# Reading a minibinder interface one mutant at a time

The target is a DUF2867 domain-containing protein from Allobranchiibius, possibly a single domain of it.

Target sequence: MTARTAGRRGGVRRLTGADAEGAGHRATIGDWAQGFAVALAQDDPRSGEQLARAMFEGAPAPVRRLLEAGWRLVLGLRLLPAASDRAIVGWAISSSTDEEVVLTADSRLLTAVKIVRRDGPELIATTSVRYESKWGRLVWPVVLPAHLVIEPYLLGRAARSHRASGAG

The starting design is an 85-residue minibinder: MSKKKKKAKKAKKNFKLMAKIWKTVFKILEAMDDGGGGDSEKRRKKLKKYLKELKELLKEISDKNSPAMKLFKIIIAIIVKVVLN

The predicted pose of the binder on its target:
Amino acid sequence: MTARTAGRRGGVRRLTGADAEGAGHRATIGDWAQGFAVALAQDDPRSGEQLARAMFEGAPAPVRRLLEAGWRLVLGLRLLPAASDRAIVGWAISSSTDEEVVLTADSRLLTAVKIVRRDGPELIATTSVRYESKWGRLVWPVVLPAHLVIEPYLLGRAARSHRASGAG
Amino acid sequence: MSKKKKKAKKAKKNFKLMAKIWKTVFKILEAMDDGGGGDSEKRRKKLKKYLKELKELLKEISDKNSPAMKLFKIIIAIIVKVVLN
């Protein structure tokens, strides 16, 4: 049941370090990086920013609370106000094009960059981390398993939200 | 057997346990939001099942585990309390 469902939907694939860095983004953040990709519907018109909002703002309320608690309380990230037009769920928008949005946040522990972009038929989300202290090096590995579960969930949900809307 | 290999094996086991616990927390969160209609008794049974599973998994974290695992247990307790209210 699970394997057939995953194969029918194309699934979310985990990118290797080379793929996550290969678009010339390697120099921006260098200590740790991870990316995921999923197929987008051919007729999905959403921009990178719209897709990022679908990922994070479209997530179920309990999941959004978990993300905010993790970001603010565990990582200590200095998030912008939730209502800010210059942010997505508190992450500052440092650039936004038709294909890509770049989100940034930082704390005393680490600096993080999230990039959500469409690349032809795929939606790609990457996260890069630079450690700012030895405590960041200790805390991030504890949070990492949650990131590896949650990020592909959000990405797949965002990709499917257009299809579900279109089917209706 | 080398200390390096034993340390790596323990770290891999700890990572798998953390991932399992995070997945269980996530299933609880999904069940909490899967309401709005349908079979609310089925949802309550799912929540009870996953909460019990979470409790059992947290028991696998012992005082003999690494400081990182002890920190993880504290973080999970805080997150669950904040999210479940």

It sits on a largely nonpolar, mostly helical surface. From binder helix 1, Phe15, Met18, Trp22 and Lys23 follow the target stretch from Val142 to Val149, Phe26 reaches target Val63, Ile150 and Tyr153, and Leu29 and Asp33 lie near target Pro62. From binder helix 3, Phe72, Ile75, Ile79 and Val83 together cover target Leu66, Ala69, Val74 and Val142.

However believable, every structure and binding effect here is computed, not measured. Each mutant is built from the incumbent, the best design so far, and compared with it.

## 1. K23M and F72Y

Binder Lys23 rests against target Val149, and binder Phe72 against target Val142. The pair of substitutions is predicted to destabilize the complex, and the incumbent stays. The mutant has no reliable modelled placement, so we cannot tell whether the lost charge or the added hydroxyl matters more.

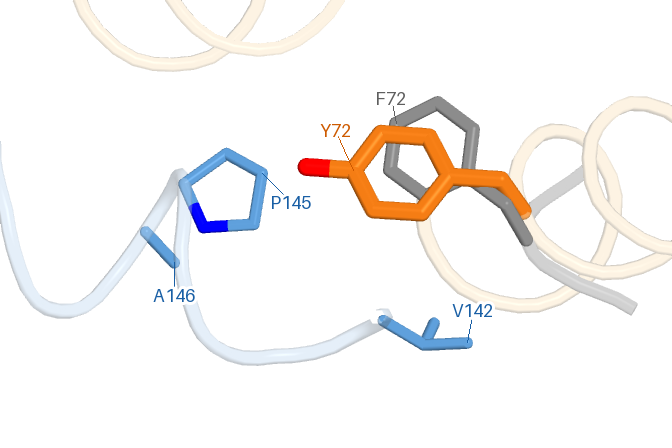
F72Y beside target Val142, Pro145 and Ala146, with the old side chain gray, the new one orange and target residues blue. The close-ups each come from a single predicted structure, whose polar contacts are dashed; some don't hold up in repeat predictions, and the text doesn't count them.

## 2. F15W, W22F and V83I

Binder Phe15 touches target Leu144 and Pro145, binder Trp22 covers target Pro145 and Ala146, and binder Val83 meets target Leu66. This mutant is predicted to be severely damaging and is dropped. Its position is uncertain. All three side chains remain hydrophobic, so shape may be the problem, though no single substitution can be blamed.

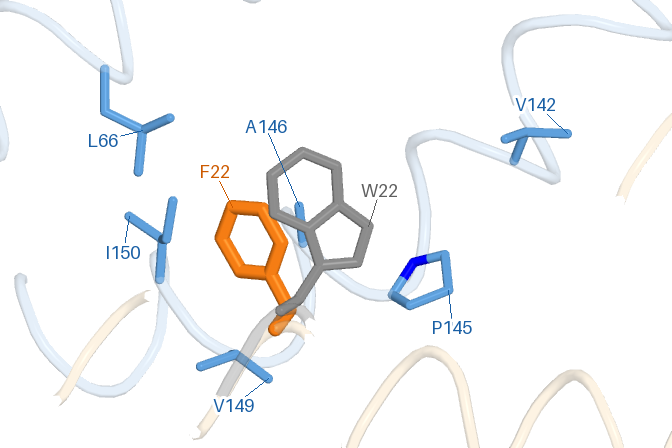
W22F with target Leu66, Pro145, Ala146 and Val149.

## 3. F15L, A68G and I79K

Along with Phe15, the binder changes at Ala68, which grazes target Val142, and Ile79, which contacts target Leu66 and Ala69. Strong destabilization is predicted, with no dependable binding geometry, and the incumbent remains. Lysine would bring charge to a nonpolar patch, glycine tends to loosen helices, and leucine lacks the ring. Any could contribute.

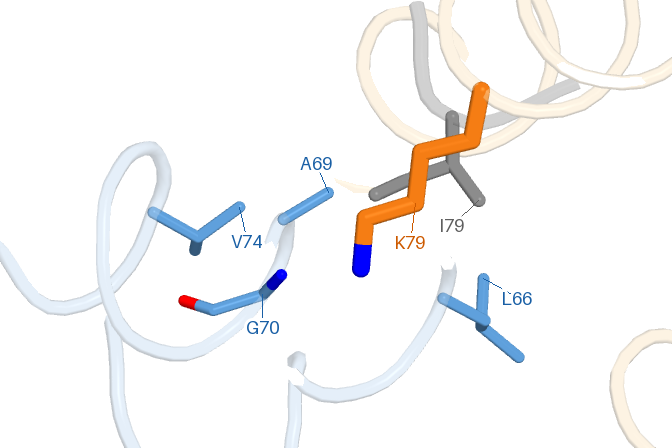
I79K with target Leu66, Ala69, Gly70 and Val74.

## 4. F15Y, K23R and I75R

Binder Phe15 and Lys23 lie along the target helix bearing Pro145 and Val149, while binder Ile75 spans target Val74 and Val142. Together the substitutions are predicted to be highly damaging, and none is kept. No trustworthy arrangement emerges. A charged arginine between two valines is a plausible cause, but it is not tested alone.

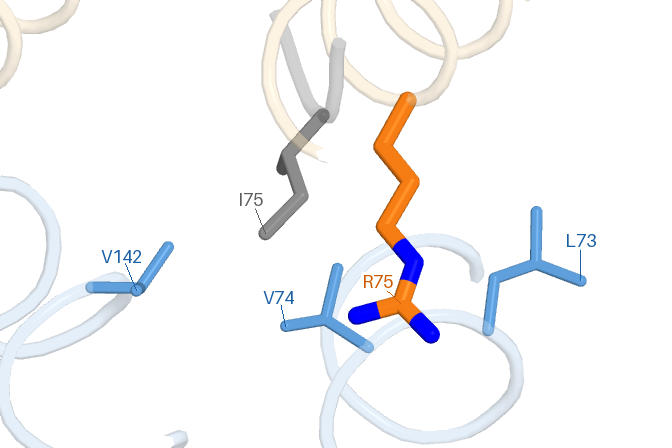
I75R with target Leu73, Val74 and Val142.

## 5. A19Q

Binder Ala19 only brushes target Pro145 and Val149. Glutamine here is predicted to stabilize the complex, and the mutant becomes the incumbent. Gln19 makes full contact with target Val149. Its methylene groups probably reach a surface too distant for alanine, while its amide can stay near water.

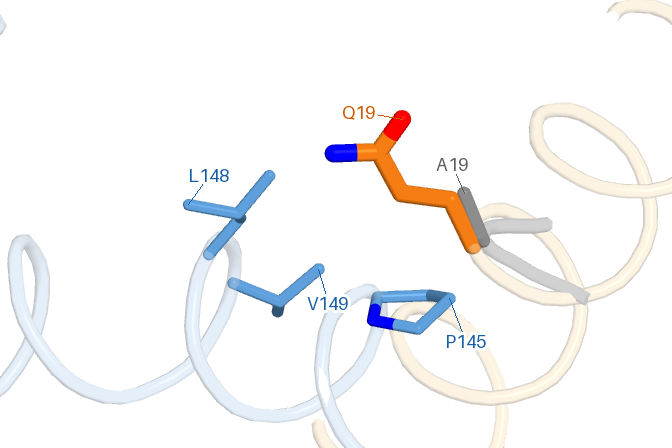
A19Q with target Pro145, Leu148 and Val149.

## 6. D33L and I78L

Binder Asp33 sits against target Pro60 and Pro62, and binder Ile78 against target Leu73. The prediction is a greatly destabilized complex, so both substitutions are discarded. The leucines keep the same partners, and binder Gln19 gains target Pro145. However, binder Leu29 loses target Val63 and binder Glu30 loses target Tyr153, suggesting that this end of helix 1 seats less well.

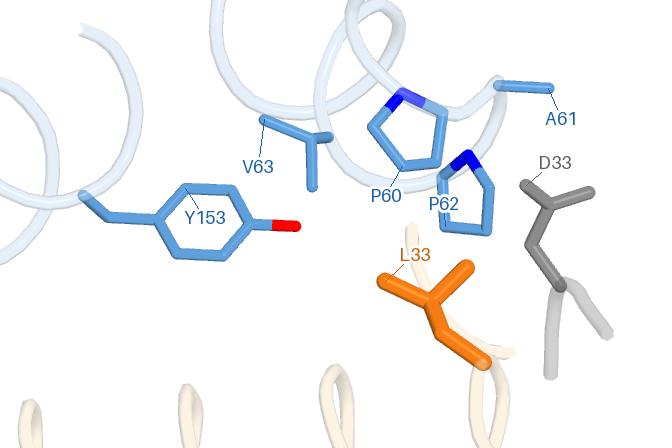
D33L with target Pro60, Pro62, Val63 and Tyr153.

## 7. F15Y and L29F

In the incumbent, binder Phe15 touches target Leu144, Pro145 and Leu148, and binder Leu29 nestles among target Pro62, Val63 and Leu66. The mutant is predicted to be damaging and is not carried forward. Tyr15 retains only target Pro145, Phe29 only target Leu66, and binder Glu30 loses target Tyr153. Two hydrogen bonds appear, from binder Trp22 to the backbone of target Val142 and from the backbone of binder Val83 to target Arg65. They apparently do not repay the lost packing.

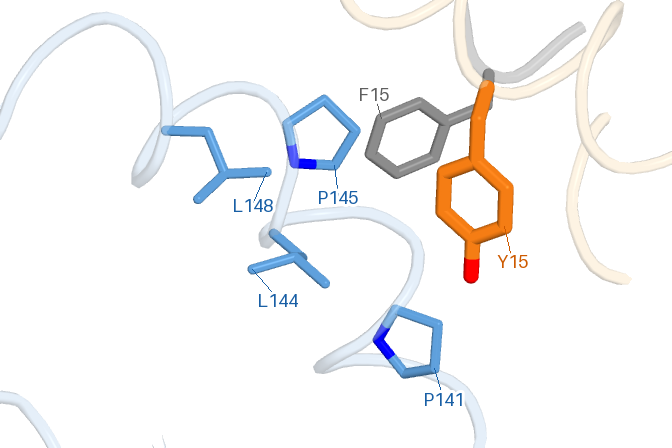
F15Y with target Pro141, Leu144, Pro145 and Leu148.

## 8. F26Y

Binder Phe26 lies among target Val63, Ile150 and Tyr153. One added hydroxyl is predicted to destabilize the complex severely, and the incumbent stands. The mutant cannot be placed with confidence. The likely reading is that this hydrophobic pocket offers the hydroxyl neither room nor a suitable hydrogen-bond partner.

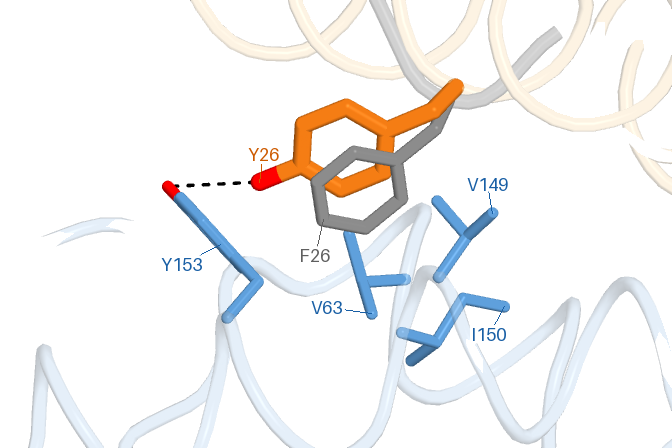
F26Y with target Val63, Val149, Ile150 and Tyr153.

## 9. M18Q and L71I

Binder Met18 contacts target Pro145, and binder Leu71 contacts target Leu138, Val139 and Val142. The combination is predicted to be advantageous and becomes the incumbent. The binder shifts: Gln18 keeps target Pro145, but Ile71 has no lasting partner. Binder Gln19 gains target Pro145, binder Phe26 trades target Val63 and Tyr153 for Val149, and binder Phe72 leaves target Val142. These contacts do not explain the gain, and neither substitution can claim it alone.

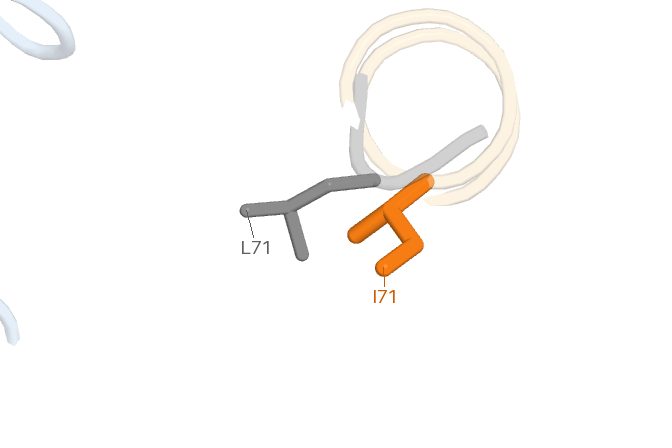
L71I with the old binder laid onto the new pose, and no target residue near enough to draw.

## 10. F15H, F26Y and L29R

Binder Phe26 now touches target Leu66, Val149 and Ile150. Binder Phe15 still covers target Leu144, Pro145 and Leu148, and binder Leu29 target Pro62, Val63 and Leu66. Heavy damage is predicted, leaving the incumbent in place. The binding geometry is unresolved. Three hydrophobic contacts become more polar at once, and F26Y, unfavorable by itself earlier, may be cause enough.

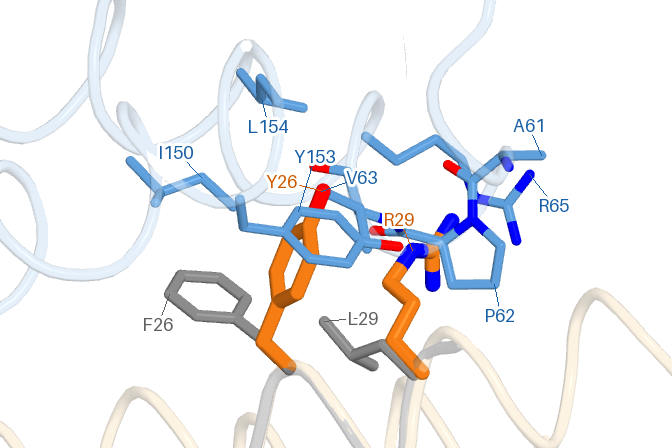
F26Y and L29R, with the mutant laid onto the earlier pose, near target Pro62, Val63, Arg65, Ile150 and Tyr153.

## 11. F26S and L29I

Binder Phe26 and Leu29 share target Leu66, the former also reaching target Val149 and Ile150, the latter target Pro62 and Val63. This pair is predicted to destabilize the complex greatly and is set aside. Again no convincing placement results. Serine would probably leave the pocket underfilled, and isoleucine's branch near the backbone may fit differently from leucine's.

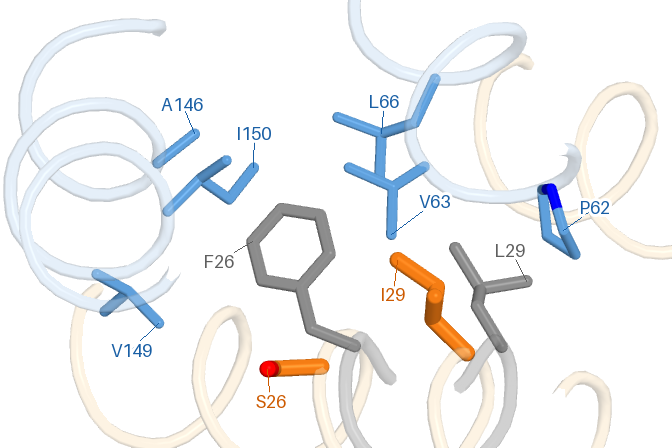
L29I and F26S with target Pro62, Val63, Leu66, Val149 and Ile150.

## 12. E30L

Binder Glu30 touches target Pro60 and Tyr153, hydrogen-bonds to that tyrosine, and forms a salt bridge with target Arg157. Leucine is predicted to be damaging, so glutamate stays. Leu30 keeps only nonpolar contact with target Tyr153. Elsewhere, binder Phe26 regains target Val63 and Tyr153 and binder Ile71 reaches target Val142, while binder Gln19 loses target Val149 and binder Leu29 loses target Val63. The missing polar interactions are the simplest explanation.

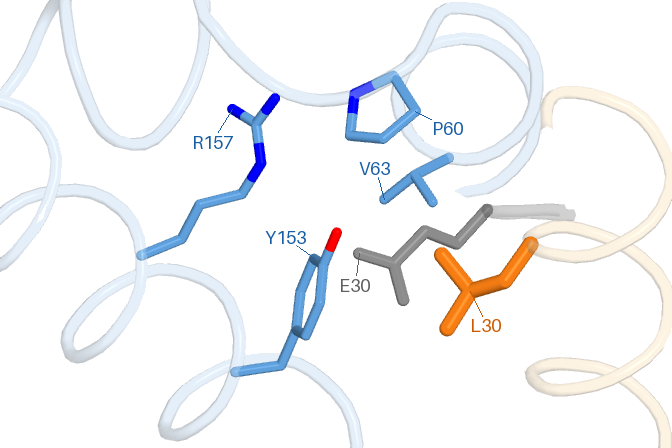
E30L with target Pro60, Val63, Tyr153 and Arg157.

## 13. W22Y, F26L and V83I

Binder Trp22 covers target Pro145, Ala146 and Val149, binder Phe26 meets target Leu66, Val149 and Ile150, and binder Val83 now lacks a steady partner. The three substitutions are predicted to stabilize the complex, giving a new incumbent. Tyr22 keeps tryptophan's partners, Leu26 settles among target Val63, Ile150 and Tyr153, and Ile83 makes no consistent contact. Binder Met32 gains target Pro62, and binder Pro67 and Ile71 gain target Leu138. Smaller, still hydrophobic side chains may let both helices sit closer, although the credit belongs to the group.

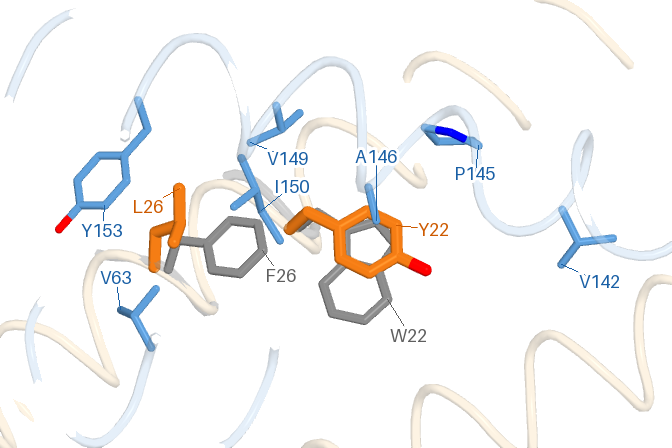
F26L and W22Y with target Val63, Pro145, Ala146, Val149, Ile150 and Tyr153.

## 14. D33M

Binder Asp33 still adjoins target Pro60 and Pro62. Methionine is predicted to be very damaging and is rejected. Met33 holds only target Pro60, binder Leu26 loses target Val63 and Ile150, and binder Leu29 loses target Leu66. As with D33L, a larger nonpolar residue here accompanies lost packing nearby, so it may displace the helix.

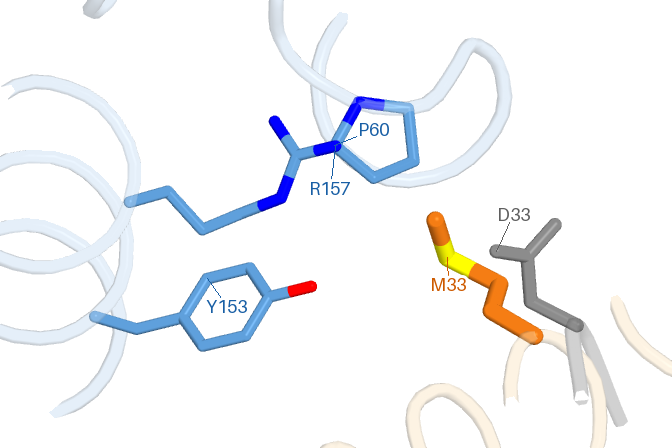
D33M with the old binder laid onto the new pose, near target Pro60, Tyr153 and Arg157.

## 15. V25L and L29A

Binder Val25 just skims target Leu66, while binder Leu29 engages target Pro62, Val63 and Leu66. A destabilized complex is predicted, and the incumbent is retained. Leu25 finds no stable partner, and Ala29 keeps only target Pro62. Binder Met32, Pro67 and Ile71 lose target Pro62, Leu138 and Val139, respectively. Binder Ile83 gains target Leu66, and the backbone of binder Val82 hydrogen-bonds to target Arg65, but these seemingly cannot make up for the losses.

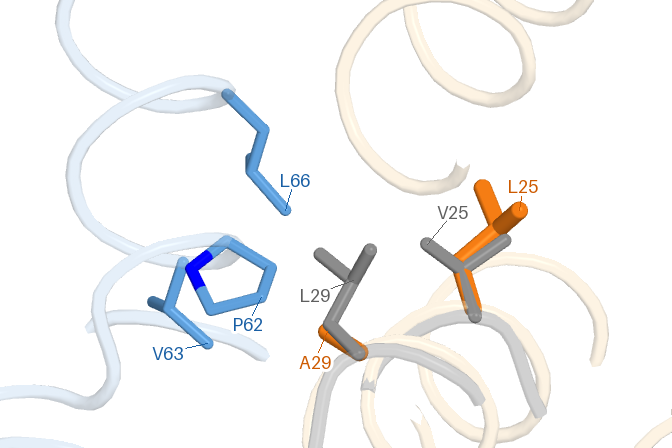
L29A and V25L with target Pro62, Val63 and Leu66.

## The final design and what the target asks for

The best design is mutant 13, carrying M18Q, A19Q, W22Y, F26L, L71I and V83I. Its interface is modelled with confidence, and the complex is predicted to be far more stable than at the start.

Final sequence: MSKKKKKAKKAKKNFKLQQKIYKTVLKILEAMDDGGGGDSEKRRKKLKKYLKELKELLKEISDKNSPAMKIFKIIIAIIVKVILN

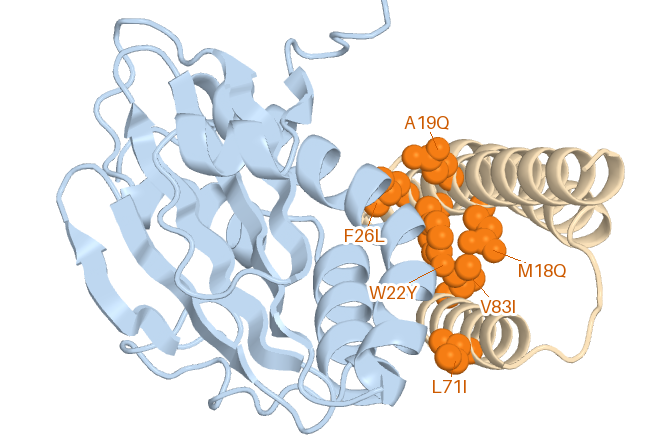
The final complex, with the target pale blue, the binder pale orange and side chains that differ from the start as orange spheres.

The predictions favor a closely fitted hydrophobic core on binder helix 1: Phe15 against target Leu144, Pro145 and Leu148; an aromatic ring at 22 over target Pro145, Ala146 and Val149; leucine or phenylalanine at 26 by target Ile150; and Leu29 against target Pro62, Val63 and Leu66. Every mutant altering binder position 15 or 29 fares worse, though always alongside other substitutions.

Around that core they favor polar binder residues: Gln19 reaching target Val149, Glu30 hydrogen-bonding to target Tyr153, and short Asp33 beside target Pro60 and Pro62. On binder helix 3, they favor aliphatic side chains at 71, 75, 78, 79 and 82, covering target Leu66, Leu73, Val74, Leu138, Val139 and Val142.

The clearest things to avoid in the binder are a hydroxyl at 26 and nonpolar replacements at 30 or 33. Positive charge at 29, 75 or 79 also looks unfavorable, though that evidence comes only from combined substitutions.